A tryptophan at the very C-terminus of the target, a cyanovirin-N domain-containing protein from Coccidioides, was the most distinctive residue of the site, and the starting nanobody surrounded it with both CDR and framework side chains. Every structure and binding outcome described here came from computational prediction, and none was measured.

Target sequence: MPFRDFQKSSKDIQLLSEHILAAECEVPGGGYNHSEMDLDNCLGDDNGNFQWGGRNFHSHAHNIIFHPDEGVAHVPVLRADLDGGSKQSNVNLGERIGNVNGHLVFRW

Starting nanobody: EVQLVESGGGLVQPGRSLTLSCAASGFTVSTALTGWYRQAPGKQRELVAAIFKDYTYYADSVKGRFTISRDNAKNSIYLQMNSLRPEDTALYYCAALDQITPKEYWGQGTQVTVSS

Structure prediction before any mutation:
């Protein structure tokens, strides 16, 4: 799917204010565009698990940690203790977010 | 109220062409990720083509035969389907994802049948 793995063509990946994904996204022809996406508009809490297509994960989360380049796969992982869960939950943001012509895009 | 209304489906012979249309109301297509999905009986729904700003995507099975386009003035998206094959037979859905809200929207589908 072309609408995934934004990290492979983006740099300076950050989580601002615990819920706003920001990155310098590569544009056609070279260079970068600064793009931001509020994850509260596409992530929720499904009984202690991150839910793609849900909303307002931030208000259900504490101990939020973001690793923009985690593991040997170099993936952007969001971790938190979500309401309804008994252990730390995580999600790879590259699962449903891509870089499309310099814009962070959430996918169906 | 948001609506996506597909039209242009039908029964055609292999090798012929069809144009599918999707008229949107209640939101603006120019700021959305929009596209066409299809689902054949007993199969999973698959993304056929999508458009976002100047970016277009095509599934490998339709590259070179299908073309997606958008008319911002008519708030509509189109799928030009050339060189149709029996395996293109499916219910075709227009879909949109508003990147701001976000909310996903689906049409009811238009049937395309490619048969002798």
């Amino acid at each position: 799917m072309p609408f995934r793995d934004f990290q492979k063509s983006s740099k300076d990946i950050q989580l601002l204010s615990e819920h706003i994904l920001a990155a310098e996204c590569e544009v056609p022809g070279g260079g970068y565009n600064h793009s931001e996406m509020d994850l509260d508009n596409c992530l929720g809490d499904d009984n202690g698990n991150f839910q793609w297509g849900g909303r307002n994960f931030h208000s259900h989360a504490h101990n939020i940690i973001f690793h923009p380049d985690e593991g040997v796969a170099h993936v952007p992982v969001l971790r938190a203790d979500l309401d309804g869960g008994s252990k730390q939950s995580n999600v790879n943001l590259g699962e449903r977010i891509g870089n499309v012509n310099g814009h962070l895009v959430f996918r169906w | 109220e948001v609506q996506l209304v597909e039209s242009g489906g039908g029964l055609v012979q292999p090798g012929r062409s069809l144009t599918l249309s999707c008229a949107a109301s209640g939101f603006t297509v120019s700021t959305a990720l929009t596209g066409w999905y299809r689902q054949a009986p007993g199969k999973q729904r698959e993304l056929v083509a999508a458009i976002f700003k100047d970016y277009t995507y095509y599934a490998d099975s339709v590259k070179g035969r299908f073309t997606i386009s958008r008319d911002n003035a008519k708030n509509s998206i189109y799928l030009q389907m050339n060189s149709l094959r029996p395996e293109d037979t499916a219910l075709y859905y227009c879909a949109a994802l508003d990147q701001i809200t976000p909310k996903e929207y689906w049409g009811q589908g238009t049937q395309v049948t490619v048969s002798s």

Residues were numbered sequentially along each chain, not by an antibody scheme. In the starting model, that tryptophan, target W108, lay against binder L33, Y37, L47, A95 and L97. The binder's CDR2 covered target P2 and F3 near the N-terminus and the strand residues V100 and V105. CDR3 ran past target F106 to the helical residues N41 and C42. Each step made one edit to the binder, always on the best design so far.

Step 1, Y55R in CDR2, was predicted to diminish binding. The tyrosine had rested against target P2, F3, V100 and N101, whereas the arginine variant could not be placed reliably on the target. A charged group may have been a poor match for this mostly nonpolar patch.

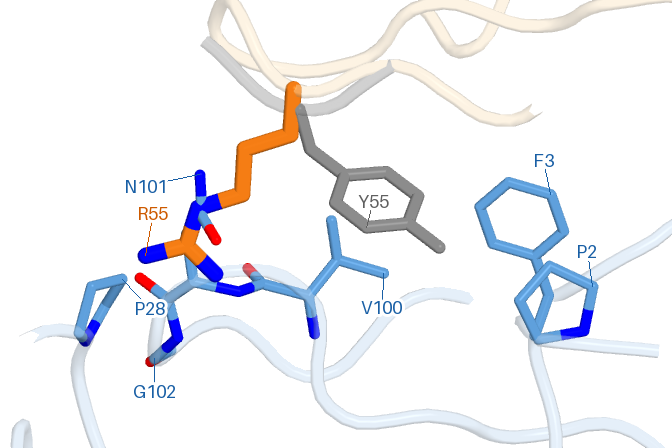
Y55R laid onto the earlier design's pose, with the old side chain in gray, the new one in orange and target residues, including P2, F3, V100 and N101, in blue. In every panel, a dashed line is a polar contact in that particular model; only those that persist from model to model count as bonds in the text.

In step 2, Y55Q was predicted to be tolerated, with no clear gain or loss. Glutamine kept contact with target P2 and V100 but not with F3 or N101. Binder F52 now reached target F3, and binder A96 lost its backbone hydrogen bond to target W108. A neutral polar side chain could apparently stand in for the ring, but the starting sequence remained the best design so far.

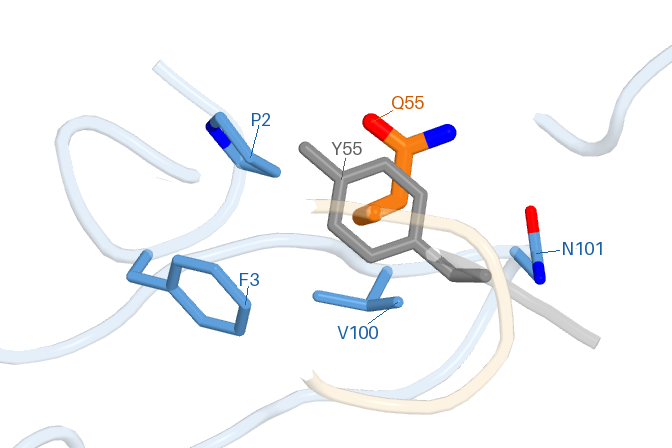
Y55Q beside target P2, F3, V100 and N101.

Predicted affinity decreased with A95D, the CDR3 edit of step 3. The alanine's methyl group had touched target W108, and with aspartate there was no dependable model of the complex. The likely cost was burying a larger, negatively charged group next to the tryptophan.

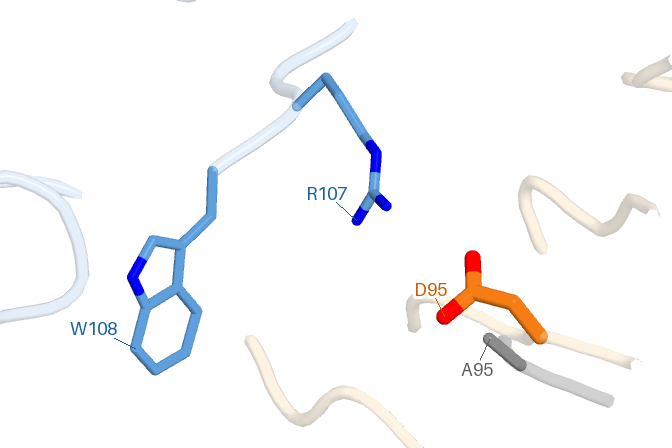
A95D with target R107 and W108.

Step 4 introduced K53S in CDR2, which was expected to hurt. The lysine had only grazed target H103, yet the serine variant had no well-defined binding position. So marginal a contact did not explain the result.

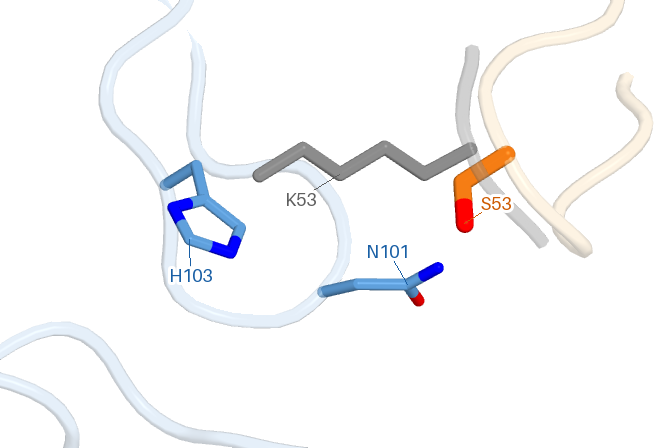
K53S near target N101 and H103.

The modelled interface improved in step 5 with F52Y, also in CDR2. Tyrosine lay on target V100 and V105 just as phenylalanine had, and binder A50 gained a contact with target W108. The edit preserved an aromatic face against the valines while adding a hydroxyl. No hydrogen bond to the target appeared for that group, so the benefit may have come from a subtle change in seating. F52Y was carried forward.

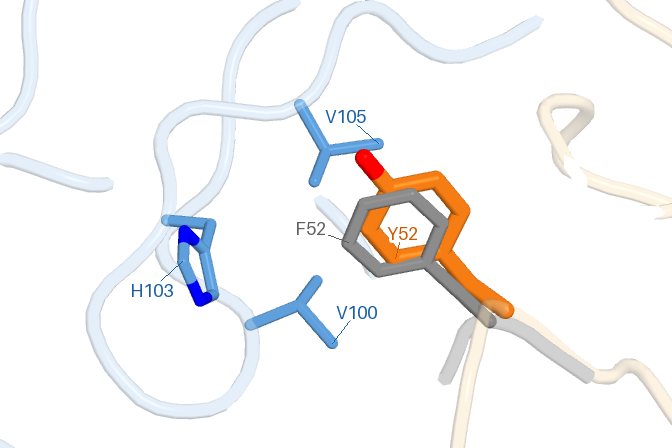
F52Y with target V100, H103 and V105.

Step 6, L97A in CDR3, was predicted to diminish binding relative to the F52Y design. Leucine had spanned target F106, R107 and W108, but alanine reached only F106. A contact gained between binder Y55 and target P2 evidently did not make up for the packing lost along the target's C-terminus.

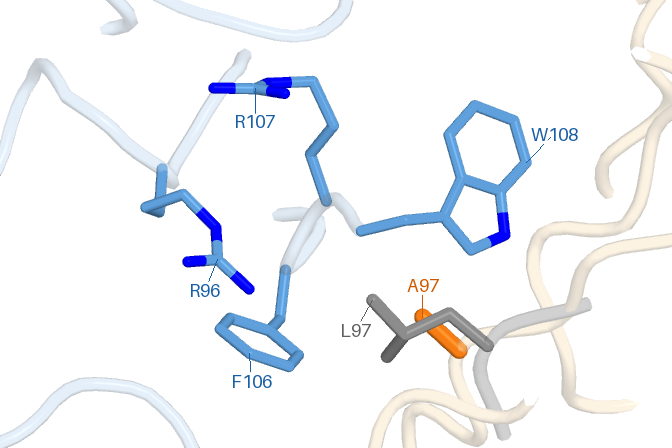
L97A with target R96, F106, R107 and W108.

With L97Q in step 7, predicted affinity decreased sharply. The leucine's fit against target F106, R107 and W108 gave way to an uncertain arrangement of the two proteins. Glutamine has the reach that alanine lacks, which suggested that length alone was insufficient and that a polar amide was unwelcome among these aromatic residues.

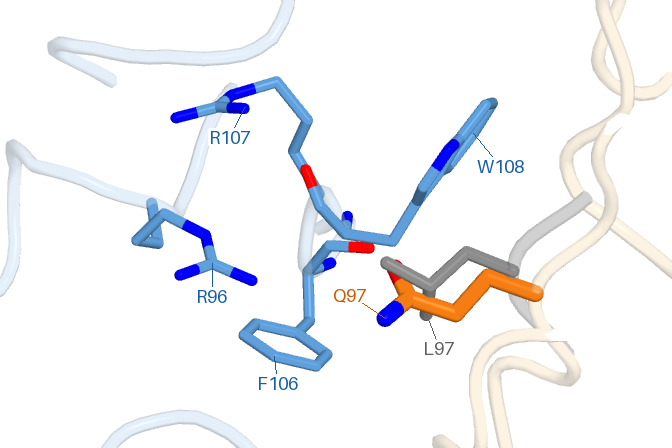
L97Q beside target F106, R107 and W108.

L97D, in step 8, was predicted to be severely damaging, and no trustworthy complex emerged. Aspartate is branched like leucine and might in principle have paired with target R107. The outcome suggested instead that the position relied on nonpolar packing, where stripping water from a carboxylate would be costly.

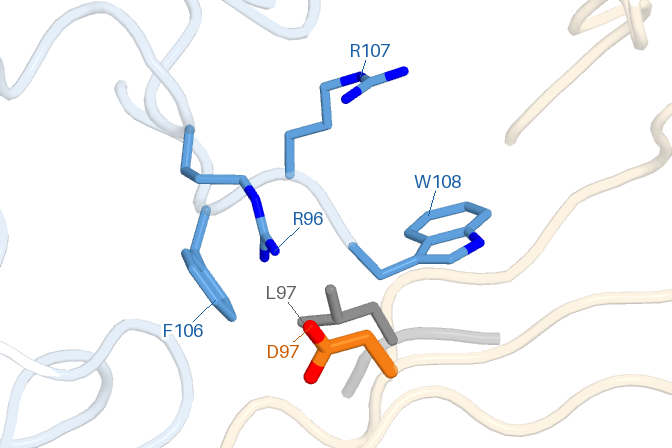
L97D and the target residues R96, F106, R107 and W108.

Step 9 moved to CDR1 with L33F, which was expected to hurt considerably. In the best design so far, this leucine bridged target F3, R107 and W108, linking the two ends of the target chain. The phenylalanine variant could not be positioned with any certainty. Both side chains are hydrophobic, so the larger, rigid ring probably did not fit the space.

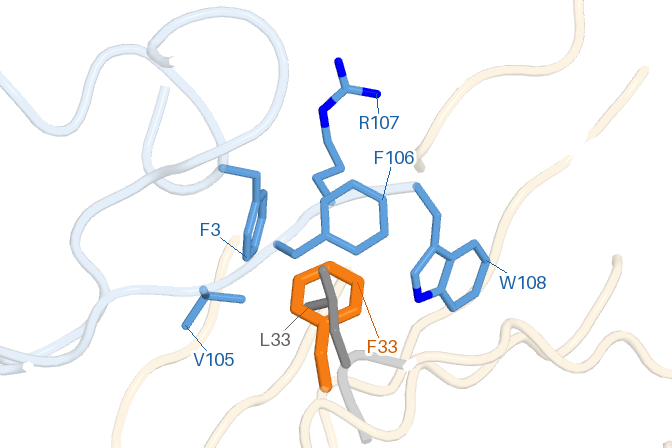
L33F among target F3, V105, F106, R107 and W108.

The modelled interface deteriorated markedly in step 10 with T34F, the neighbouring CDR1 position. Threonine and phenylalanine alike only brushed target W108, and the differences lay elsewhere. Binder L47 and A50 lost contact with target W108, and binder L33 with target R107. In exchange, binder L47 met target M1 and binder T101 formed a backbone hydrogen bond with target R55. The added bulk seemed to act indirectly, loosening the enclosure of the tryptophan.

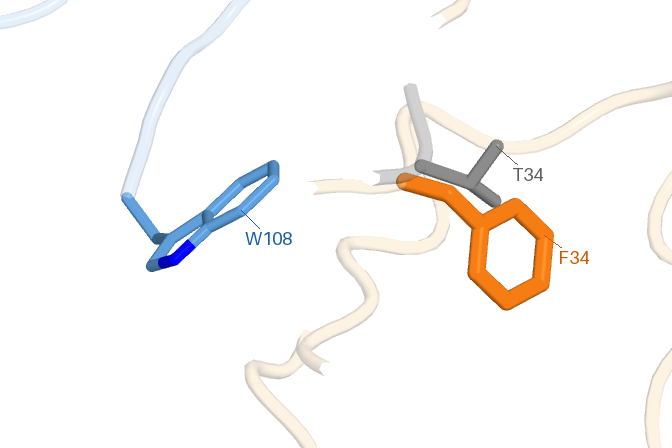
T34F with target W108.

In step 11, the CDR2 edit T56L was predicted to diminish binding greatly. The threonine had made no consistent contact with the target, and the leucine variant's placement was unresolved, so contacts offered no explanation. One possibility was that threonine helped hold the backbone between binder Y55 and Y57 in shape.

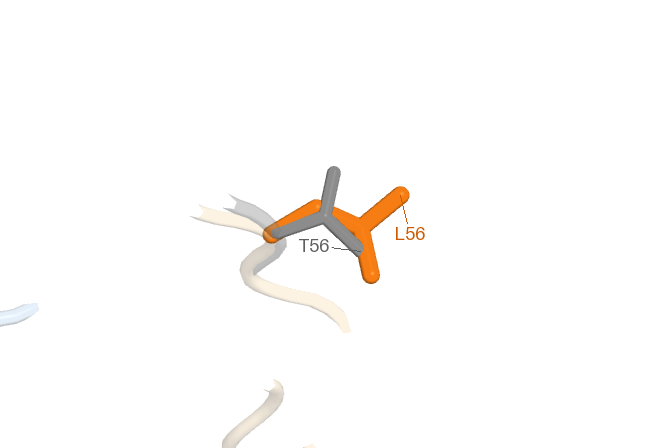
T56L, with no target residue close enough to be drawn.

Step 12, P102L in CDR3, was predicted to boost binding substantially. Proline had sat against target N41, C42 and F106, and leucine kept these partners while extending to target M37. The backbone hydrogen bond to target R55 passed from binder position 102 to T101. Binder K103 came close to the like-charged target R55, binder L47 lost target F3, and binder Y55 lost target N101. Fuller coverage of a hydrophobic patch plausibly outweighed those costs, perhaps aided by release of proline's backbone constraint. P102L joined F52Y in the best design so far.

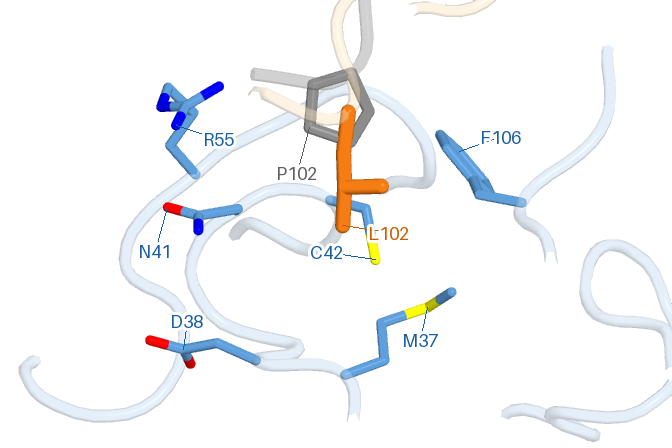
P102L with target M37, D38, N41, C42, R55 and F106.

Predicted affinity was essentially unchanged by K103Y, the CDR3 edit of step 13. Tyrosine lay against target R55 as lysine had, without bringing two positive charges together. That repulsion therefore seemed to cost little, possibly because water screened it. The edit was not carried forward.

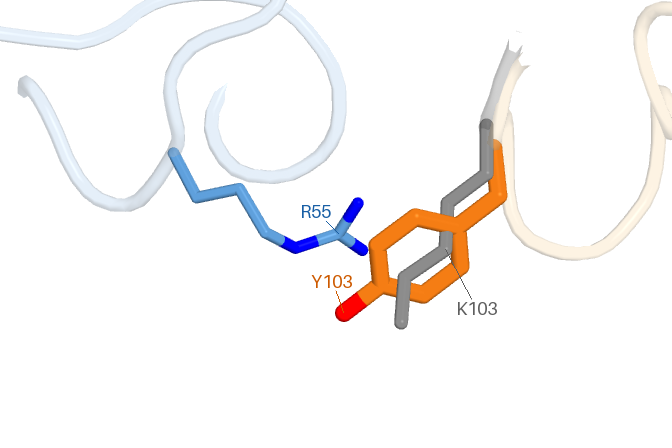
K103Y next to target R55.

Step 14 returned to CDR2 with Y55L, and the modelled interface deteriorated greatly. Leucine retained the tyrosine's contacts with target F3 and V100 and added P2, while binder Y52 gained target F3 and binder Y57 gained target M1. However, binder L33 lost target V105 and binder E104 lost target W108. The nanobody may have shifted toward the target's N-terminus at the expense of its C-terminal segment. Since glutamine had been tolerated here, albeit in an earlier design, hydrophobicity alone did not appear to be what this position needed.

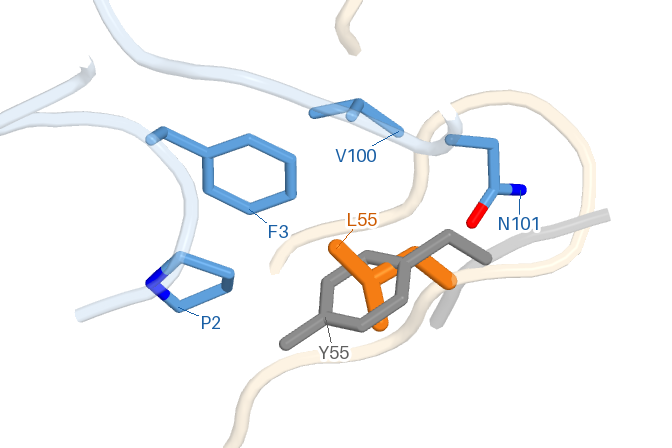
Y55L with target P2, F3, V100 and N101.

L97W, made in CDR3 in step 15, was expected to hurt badly. Leucine had still been lying along target F106, R107 and W108, whereas the tryptophan variant yielded no credible bound arrangement. An indole offers ample nonpolar surface, but it was probably too large for this space.

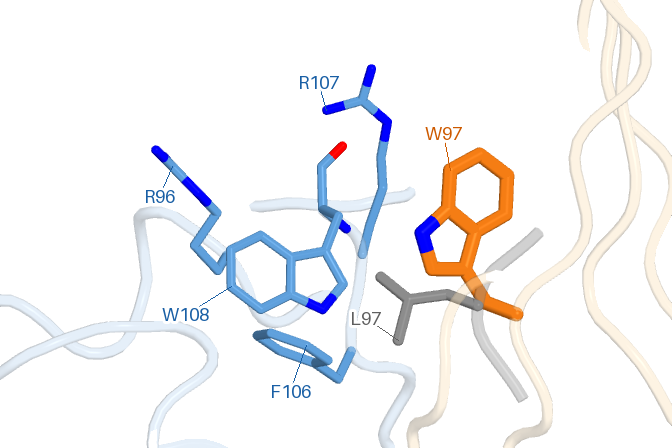
L97W near target R96, F106, R107 and W108.

In step 16, L97E was predicted to be highly damaging. The model no longer settled on a binding mode, so nothing could be identified in place of the leucine's contacts with target F106, R107 and W108. Taken together, the edits at this position pointed to a need for a medium-sized nonpolar side chain: shortening it was costly, and polarity, negative charge or bulk more so.

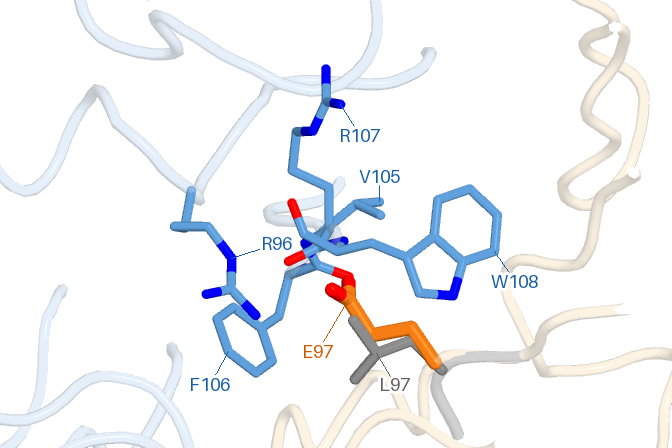
L97E laid onto the earlier design's pose, with target R96, V105, F106, R107 and W108.

Predicted affinity decreased steeply with L102R in step 17. The CDR3 leucine had covered target M37, N41, C42 and F106, and with arginine the binder's position became doubtful. Although the acidic target residue D38 was nearby, the patch appeared to favor hydrocarbon side chains, such as proline and especially leucine, over a long charged one.

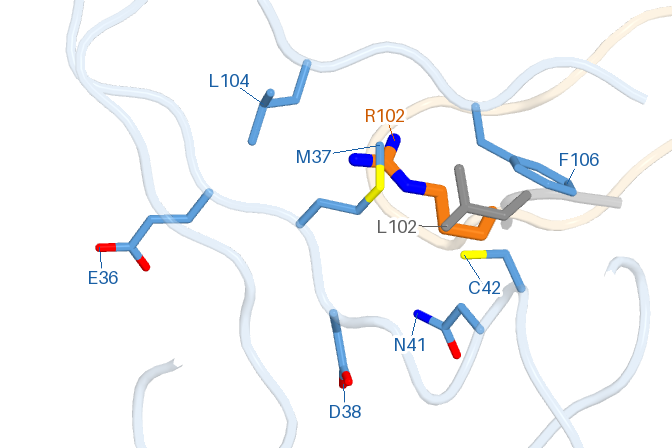
L102R among target M37, D38, N41, C42, L104 and F106.

Step 18, L33I in CDR1, was predicted to diminish binding strongly. Isoleucine kept the leucine's contacts with target F3, V105 and W108 and lost only R107, a small difference for so large an effect. Because the two residues are isomers, the result suggested, as L33F had, that this position was sensitive to exact shape. Leucine was retained.

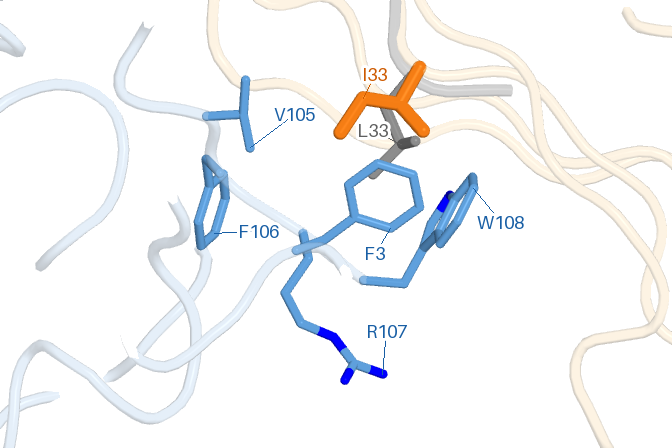
L33I with target F3, V105, F106, R107 and W108.

The best design overall carried F52Y and P102L. Its predicted binding was far better than that of the starting nanobody, and its interface was modelled with confidence.

Final nanobody: EVQLVESGGGLVQPGRSLTLSCAASGFTVSTALTGWYRQAPGKQRELVAAIYKDYTYYADSVKGRFTISRDNAKNSIYLQMNSLRPEDTALYYCAALDQITLKEYWGQGTQVTVSS

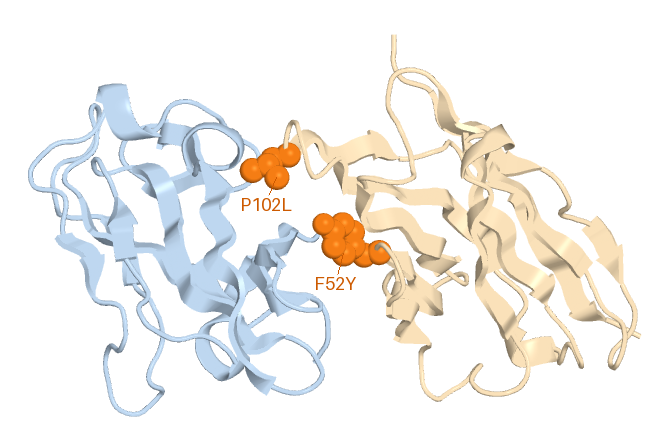
The whole final complex, with the target in pale blue, the binder in pale orange and the edited side chains Y52 and L102 as orange spheres.

Overall, the predictions favored a binder that enclosed target W108 and its neighbours in closely fitted, largely nonpolar side chains. Binder L33 and L97 were central to this, and leucine was preferred over every alternative tried at either position. Small A50 and A95 and the framework residues Y37, L47 and W106 lined the rest of the binder's pocket. On either side, the predictions favored tyrosine at binder position 52, over target V100 and V105, and leucine at position 102, reaching target M37, C42 and F106. Binder Y55 and Y57 covered the target's N-terminal patch, and position 55 did best with an uncharged side chain bearing a polar end, tyrosine or glutamine.

Polar contacts bordered this core, although no edit tested them directly: binder Q99 hydrogen-bonded to the backbone of target F106, binder T101 made a backbone hydrogen bond with target R55, and binder E104 formed a salt bridge with target R96. Binder position 103 accepted either lysine or tyrosine. The predictions disfavored the charged residues tried at binder positions 55, 95, 97 and 102, changes of size or branching at 33 and 97, and leucine at 55. They also favored keeping binder T34, K53 and T56, where the edits tried were predicted to be damaging even though those residues had little or no contact with the target.